# How does a nanobody fit the surface of BolA?

The binder, a nanobody, covers a helical patch and an adjoining strand on the cell division protein BolA from a Porticoccaceae bacterium. Every structure and binding verdict here comes from computation, not measurement.

Target sequence: MNQNEINDLLNSNFKNSVIKVTLKDSYCNIFIASDQFKGLSKLKCQQLVYSYISEQIASGSIHAVDLKLMTLQEYRNEDSPK

Starting nanobody: QVQLQESGGGLVQAGGSLRLSCAASGRWDDIYAIGWFRQAPGTEREFVAAIVILNGKEYYADSVKGRFTISIDKAKNTVYLQMNSLKPEDTAVYYCAAVIVRGSSVRKDYWGQGTQVTVSS

Predicted complex (target, then binder):
């Protein structure tokens, strides 16, 4: 599975969200800002994302995963100049 | 702190069946998935099947779909691979592996020692 396929999979599951995916040598960096994370613990957010890429993790297609997850409000605060 | 022990390998004629077991000990609650991989001489290790512990989702390589079934007995911390309709090309050392994925960080894999499966024509 390539970077674009992972990106499309996540976009189909995280509507109205900011998604950035990098895949190099089976090392996957995933950034998601989404309102689907509202009210969820950090652990629950991670589990939700892992549930969508579970095949790639289990099969070894993705050898390493690095997640950065936040709500859209957190993203606007972090990324917005005043 | 996860240890894996495979068993159930052996010699079987083509068309036959074997069931492999992967018994896990240690920190079971840390395991995200347990999978089976195989390696024939002169080849790279390849994925066979896996099961995600929390939700029971099963994944199979295309070459084994319809013939192999992965299952779990959570009470015994054991994952099984039922291999039916075996072919000579299924001959390999079969390894189970446990995958730990926690937080936002790089995962860790734990591997068993392997069990030989030989399918004769």
């Amino acid at each position: 599975m390539n970077q674009n396929e992972i990106n499309d999979l996540l976009n189909s599951n995280f509507k109205n969200s900011v998604i950035k995916v990098t895949l190099k040598d089976s090392y996957c960096n995933i950034f998601i800002a989404s309102d689907q994370f509202k009210g969820l613990s950090k652990l629950k957010c991670q589990q939700l994302v892992y549930s969508y890429i579970s095949e790639q993790i289990a099969s070894g297609s993705i050898h390493a995963v690095d997640l950065k997850l936040m709500t859209l409000q957190e993203y606007r605060n972090e990324d917005s100049p005043k | 702190q996860v240890q894996l022990q495979e068993s159930g390998g052996g010699l079987v004629q083509a068309g036959g069946s074997l069931r492999l077991s992967c018994a896990a000990s240690g920190r079971w609650d840390d395991i995200y998935a347990i999978g089976w991989f195989r390696q024939a001489p002169g080849t790279e290790r390849e994925f066979v099947a896996a099961i995600v512990i929390l939700n029971g989702k099963e994944y199979y390589a295309d070459s084994v779909k319809g013939r192999f079934t992965i299952s779990i007995d959570k009470a015994k911390n054991t994952v099984y691979l039922q291999m039916n309709s075996l072919k000579p090309e299924d001959t390999a050392v079969y390894y189970c592996a446990a995958v730990i994925v926690r937080g936002s960080s790089v995962r860790k894999d734990y591997w068993g020692q392997g069990t030989q499966v030989t399918v004769s024509s």

Numbering is sequential along each chain. Initially, the binder's CDR1, CDR2 and framework cover the target's helical residues between Y50 and S59, while CDR3 also reaches the strand at A64 and L67. Each step is compared with the parent sequence, the best design so far.

## Step 1

How do Y to I at position 32 and A to H at position 33 affect recognition of the target?

Result: Predicted recognition suffers greatly.

No reliable pose emerges. In the parent's CDR1, Y32 lies against target Y50 and I57 and hydrogen-bonds to the Y50 backbone, while A33 touches A58. Isoleucine cannot supply that side-chain bond, and histidine may crowd the helix.

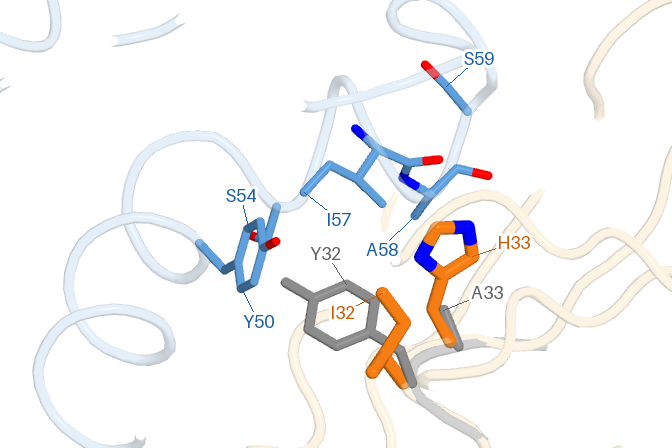
Y to I at position 32 and A to H at position 33 are overlaid on the parent pose near target Y50, I57 and A58, with old side chains gray, new ones orange and target residues blue. The close-ups each come from a single predicted structure, whose polar contacts are dashed; the text counts only contacts that most of the models share.

## Step 2

With S to N at position 104 and V to L at position 106, is binding expected to hold, rise or fall?

Result: Likely to rise.

In CDR3, N104 keeps serine's backbone pairing with target L67 and trades packing there for a hydrogen bond to Q46. Where valine touched A64, L106 reaches Y50, I57 and V65 and pairs with the V65 backbone. Together they plausibly tie helix and strand to the loop, although binder Y32 loses its hydrogen bond. Both substitutions carry forward.

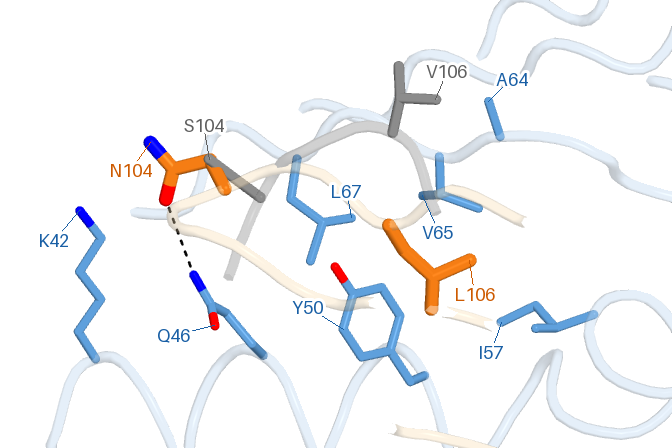
S to N at position 104 and V to L at position 106 appear with target Q46, Y50, I57, V65 and L67.

## Step 3

Are G to S at position 103 and L to R at position 106 enhancing, neutral or detrimental for affinity?

Result: Predicted to be strongly detrimental.

The model finds no convincing arrangement. Binder G103 had bonded to target Q46 through its backbone, and L106 occupied a hydrophobic patch that probably suits charged arginine poorly.

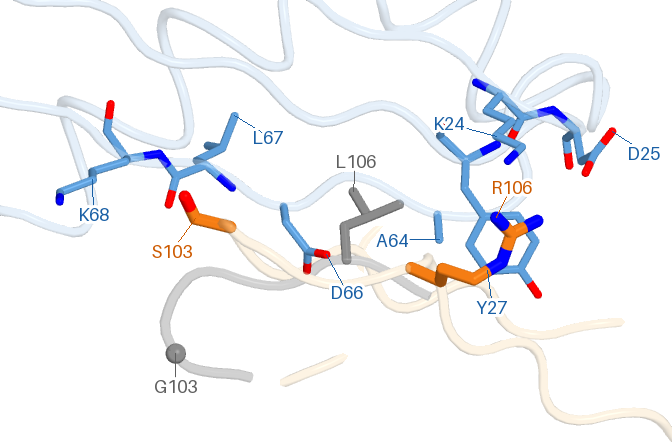
G to S at position 103 and L to R at position 106 are overlaid on the parent pose near target Y27, D66 and L67.

## Step 4

What do L to R at position 54 and L to F at position 106 do to recognition?

Result: Predicted recognition drops sharply.

In CDR2, R54 loses leucine's contact with target Q47. F106 keeps I57 and V65 but leaves Y50 for I62, H63 and A64, and binder G103 and S105 change hydrogen-bond partners. The ring may displace CDR3, though either substitution could be responsible.

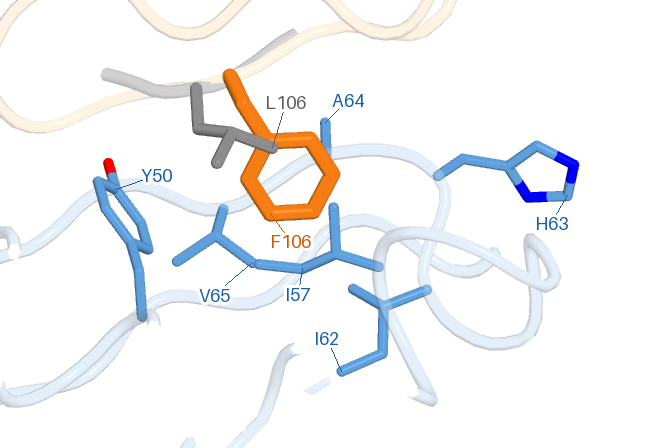
L to F at position 106 appears with target Y50, I57 and I62 through V65.

## Step 5

Should R to H at position 107 keep, gain or lose binding?

Result: Likely to lose binding.

Binder R107 now forms a salt bridge with target D66, bonds to the V65 backbone and touches A64. Histidine, shorter and mostly uncharged, retains only the A64 contact.

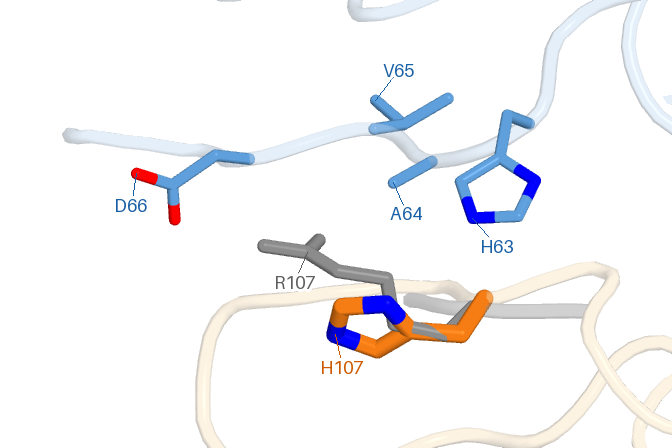
R to H at position 107 appears with target H63 through D66.

## Step 6

How would you classify N to V at position 104 with L to S at position 106?

Result: Strongly detrimental to predicted affinity.

No dependable pose is found. Valine lacks the amide that bonded to target Q46, and serine is probably too small and polar to cover Y50, I57 and V65.

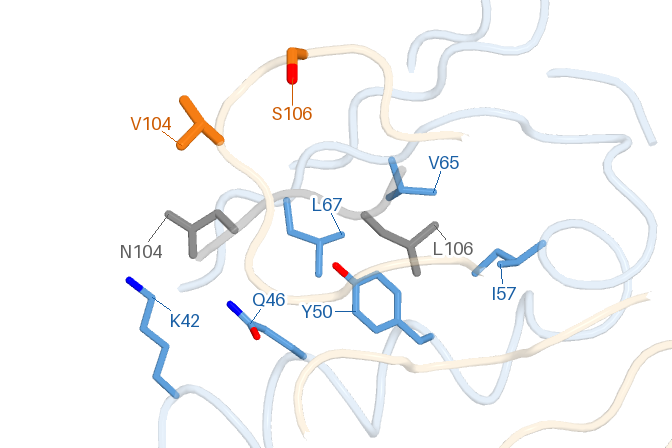
N to V at position 104 and L to S at position 106 are overlaid on the parent pose near target Q46, Y50, I57 and V65.

## Step 7

How does recognition respond to G to R at position 103 and L to F at position 106?

Result: It is predicted to suffer badly.

The binder's placement becomes uncertain. Phenylalanine still allowed a pose in step 4, so arginine may be an added burden where glycine's backbone met target Q46.

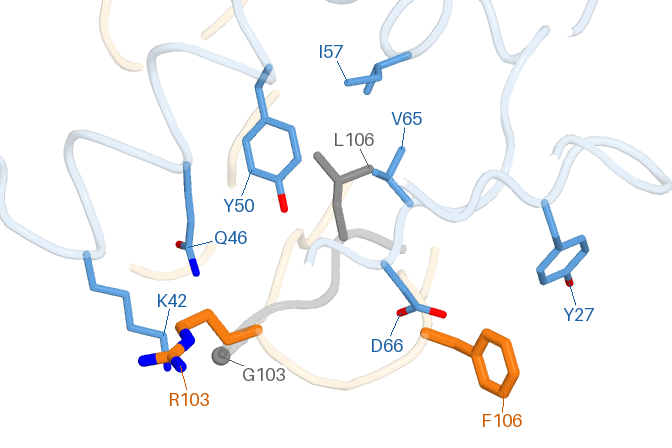
G to R at position 103 and L to F at position 106 are overlaid on the parent pose near target Q46, Y50 and I57.

## Step 8

Is binding expected to hold, rise or fall with Y to R at position 32 and R to P at position 107?

Result: Likely to fall steeply.

No trustworthy pose remains. The pair removes the ring against target Y50 and I57 and the charge facing D66. Proline may also distort the backbone beside the strand.

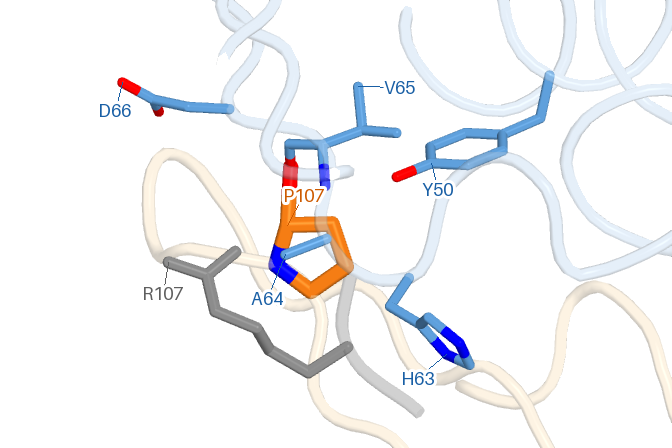
R to P at position 107 appears with target Y50 and H63 through D66.

## Step 9

Is L to Y at position 106 enhancing, neutral or detrimental?

Result: Highly detrimental to modelled affinity.

This substitution alone leaves no credible pose. The space among target Y50, I57 and V65 seems to suit branched, nonpolar leucine better than a rigid ring with a hydroxyl.

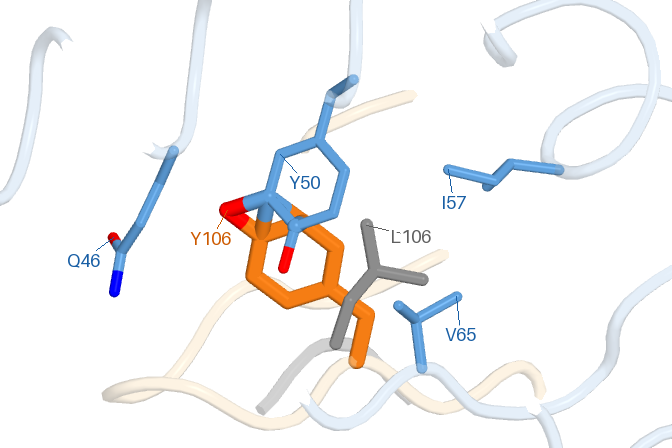
L to Y at position 106 appears with target Q46, Y50, I57 and V65.

## Step 10

What does G to N at position 103 mean for recognition?

Result: Predicted recognition suffers greatly.

Glycine's backbone bond to target Q46 disappears, and asparagine finds no lasting contact. The loop may need a backbone shape that glycine adopts most easily.

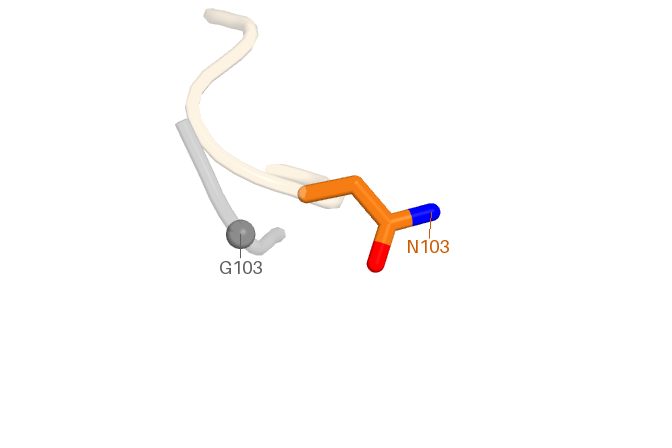
G to N at position 103 is shown, with no target residue close enough to draw.

## Step 11

Should Y to R at position 32 with R to E at position 107 keep, gain or lose binding?

Result: Likely to lose much of it.

The complex has no reliable pose. Aromatic packing on target Y50 and I57 is again removed, and glutamate would probably repel D66, which arginine attracted.

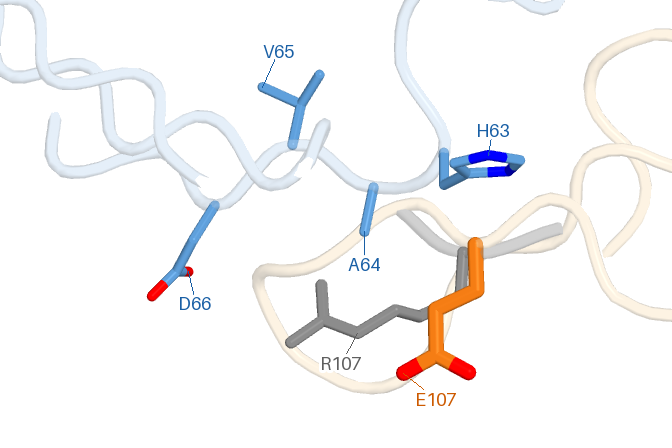
R to E at position 107 appears with target H63 through D66.

## Step 12

How would you classify G to W at position 103?

Result: Strongly detrimental to predicted affinity.

No convincing pose forms. Like asparagine, tryptophan fares poorly on its own, suggesting that the loop beside target Q46 has little tolerance for a side chain here.

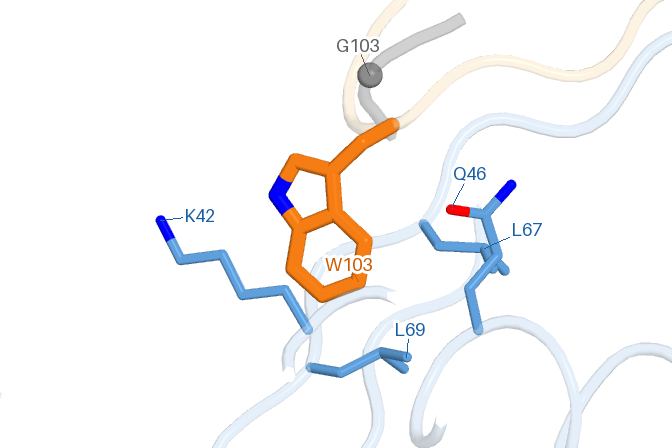
G to W at position 103 appears with target K42, Q46, L67 and L69.

## Step 13

How do A to S at position 33 and K to L at position 108 affect recognition?

Result: Predicted recognition improves.

Binder A33 no longer had a steady contact, and serine just grazes target A58. In CDR3, L108 keeps lysine's backbone pairing with H63 and adds packing against it. That may outweigh contacts lost by binder F47, L54 and V101, though neither substitution is tested alone. Both carry forward.

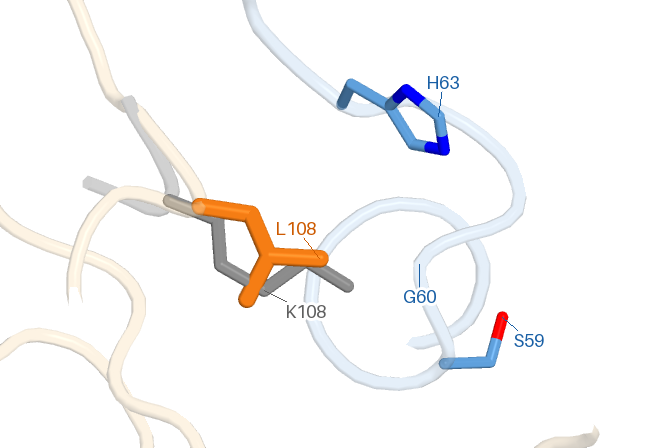
K to L at position 108 appears with target S59, G60 and H63.

## Step 14

Is binding expected to hold, rise or fall with Y to I at position 59?

Result: Likely to fall.

In CDR2, Y59 hydrogen-bonds to target S54 and lies across S54, E55 and A58. Isoleucine, lacking the ring and hydroxyl, touches only E55. A new bond from binder K57 to S54 apparently does not compensate.

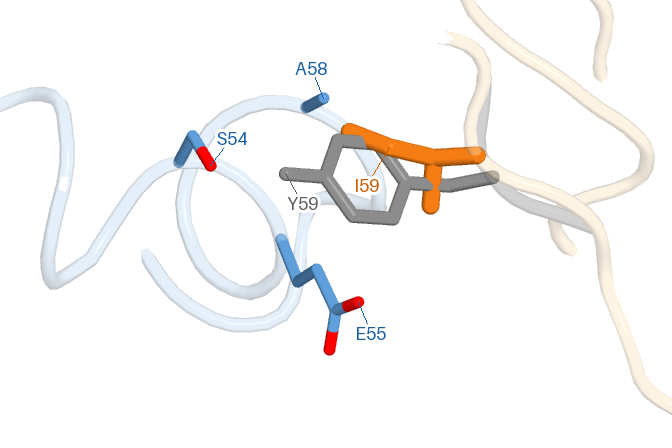
Y to I at position 59 appears with target S54, E55 and A58.

## Step 15

Are S to F at position 33 and V to G at position 99 enhancing, neutral or detrimental?

Result: Predicted to be neutral.

F33 rests against target I57 and A58, while G99, at the base of CDR3, gives up valine's contact with I57. The changes may offset each other. The parent sequence stays.

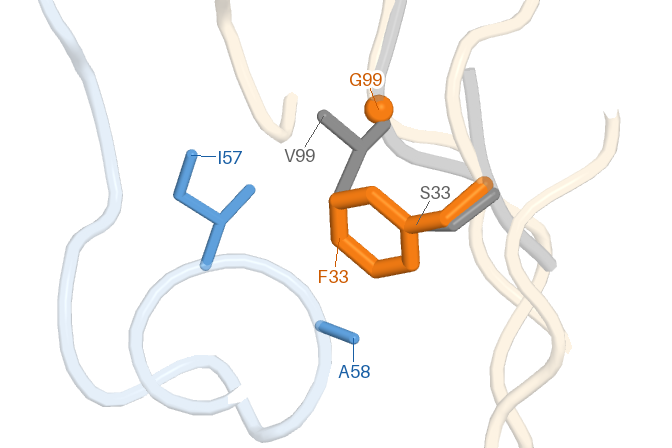
S to F at position 33 and V to G at position 99 appear with target I57 and A58.

## Step 16

What do L to N at position 106 and L to K at position 108 do to recognition?

Result: Predicted recognition drops sharply.

No dependable pose survives. Lysine at 108 allowed one in earlier parents, so suspicion falls mainly on polar asparagine facing target Y50 and I57.

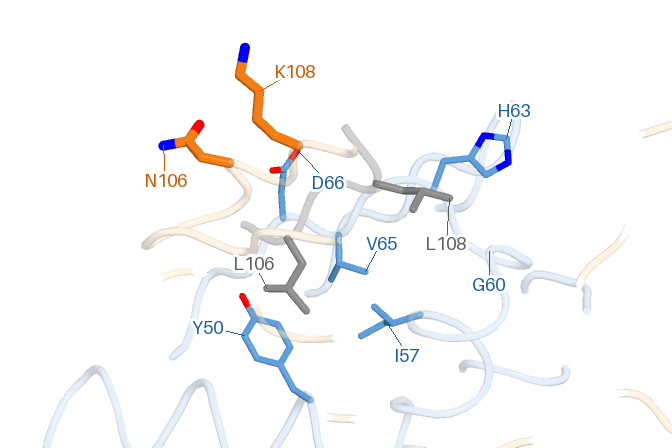
L to N at position 106 and L to K at position 108 are overlaid on the parent pose near target Y50, I57 and H63.

## Step 17

Should V to A at position 99 keep, gain or lose binding?

Result: Likely to gain substantially.

Alanine only brushes target I57, where valine pressed against it. Yet binder Y32 regains its bond to the Y50 backbone, L54 returns to Q47, and V101 to Y50. The smaller side chain may let the loops settle onto the helix. This substitution carries forward.

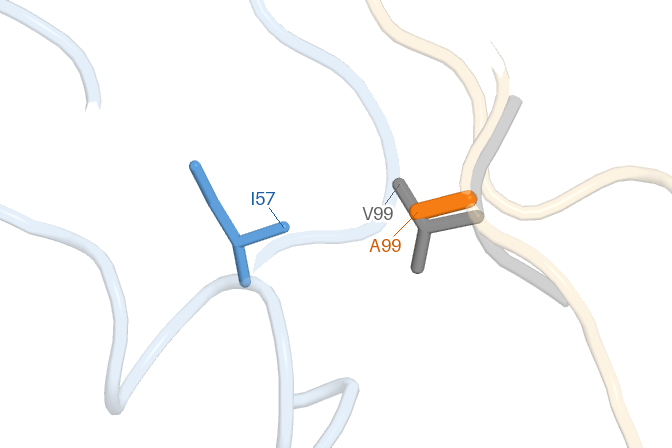
V to A at position 99 appears with target I57.

## Step 18

How would you classify S to N at position 33 with R to S at position 102?

Result: Neutral for predicted affinity.

Like serine, N33 only skims target I57 and A58, and neither residue at binder position 102 makes a lasting contact. The parent sequence stays.

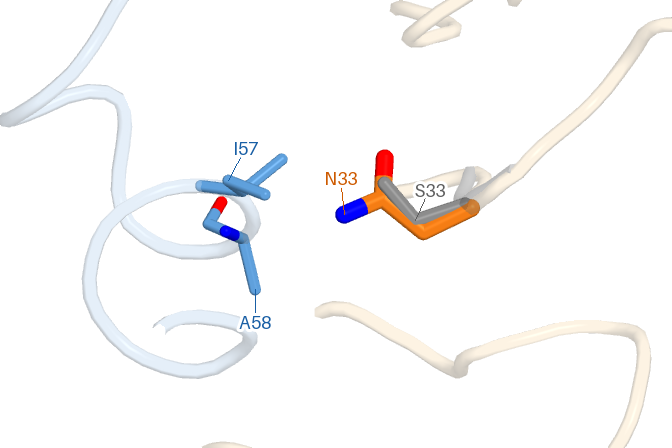
S to N at position 33 appears with target I57 and A58.

## Step 19

How does recognition respond to Y to P at position 59 and N to T at position 104?

Result: It is predicted to suffer.

P59 touches only target E55, losing tyrosine's hold on S54 and A58. T104 keeps the L67 backbone pairing and packs there, but both it and binder G103 lose their bonds to Q46. Either substitution could contribute.

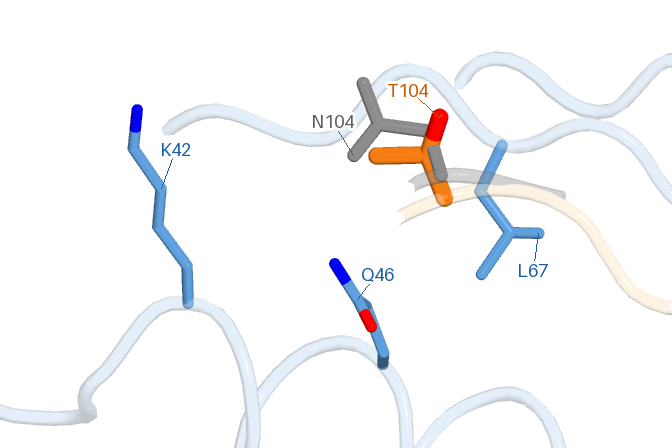
N to T at position 104 appears with target K42, Q46 and L67.

## What does this target want from a binder?

The best design comes from step 17 and is predicted to bind far better than the start. It carries S33, A99, N104, L106 and L108.

Final nanobody: QVQLQESGGGLVQAGGSLRLSCAASGRWDDIYSIGWFRQAPGTEREFVAAIVILNGKEYYADSVKGRFTISIDKAKNTVYLQMNSLKPEDTAVYYCAAAIVRGNSLRLDYWGQGTQVTVSS

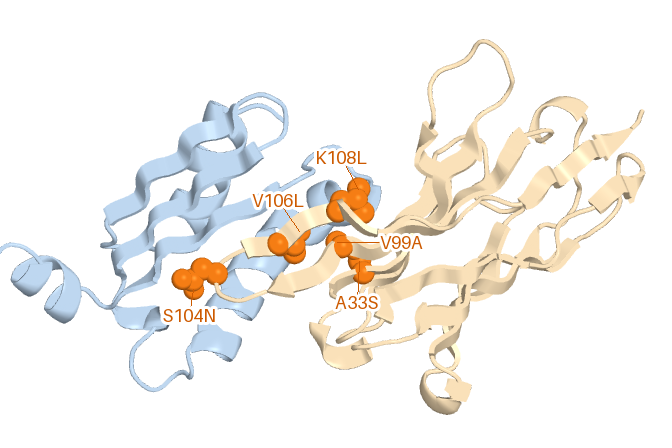
The final complex shows the target in pale blue, the binder in pale orange and the side chains that differ from the start as orange spheres.

The predictions favor a CDR3 whose backbone pairs with target H63, V65 and L67. Along it, they prefer glycine at 103 and asparagine at 104 to meet Q46, leucine at 106 among Y50, I57 and V65, and arginine at 107 opposite D66. Leucine at 108 appears to suit H63, though the support for 104 and 108 comes from paired substitutions.

On the helices, the predictions favor tyrosines at binder positions 32 and 59 for both packing and hydrogen bonding, with a small alanine at 99. Positions 33 and 102 look more forgiving. The models discourage side chains at 103, polar, charged or aromatic residues at 106, and loss of the positive charge at 107.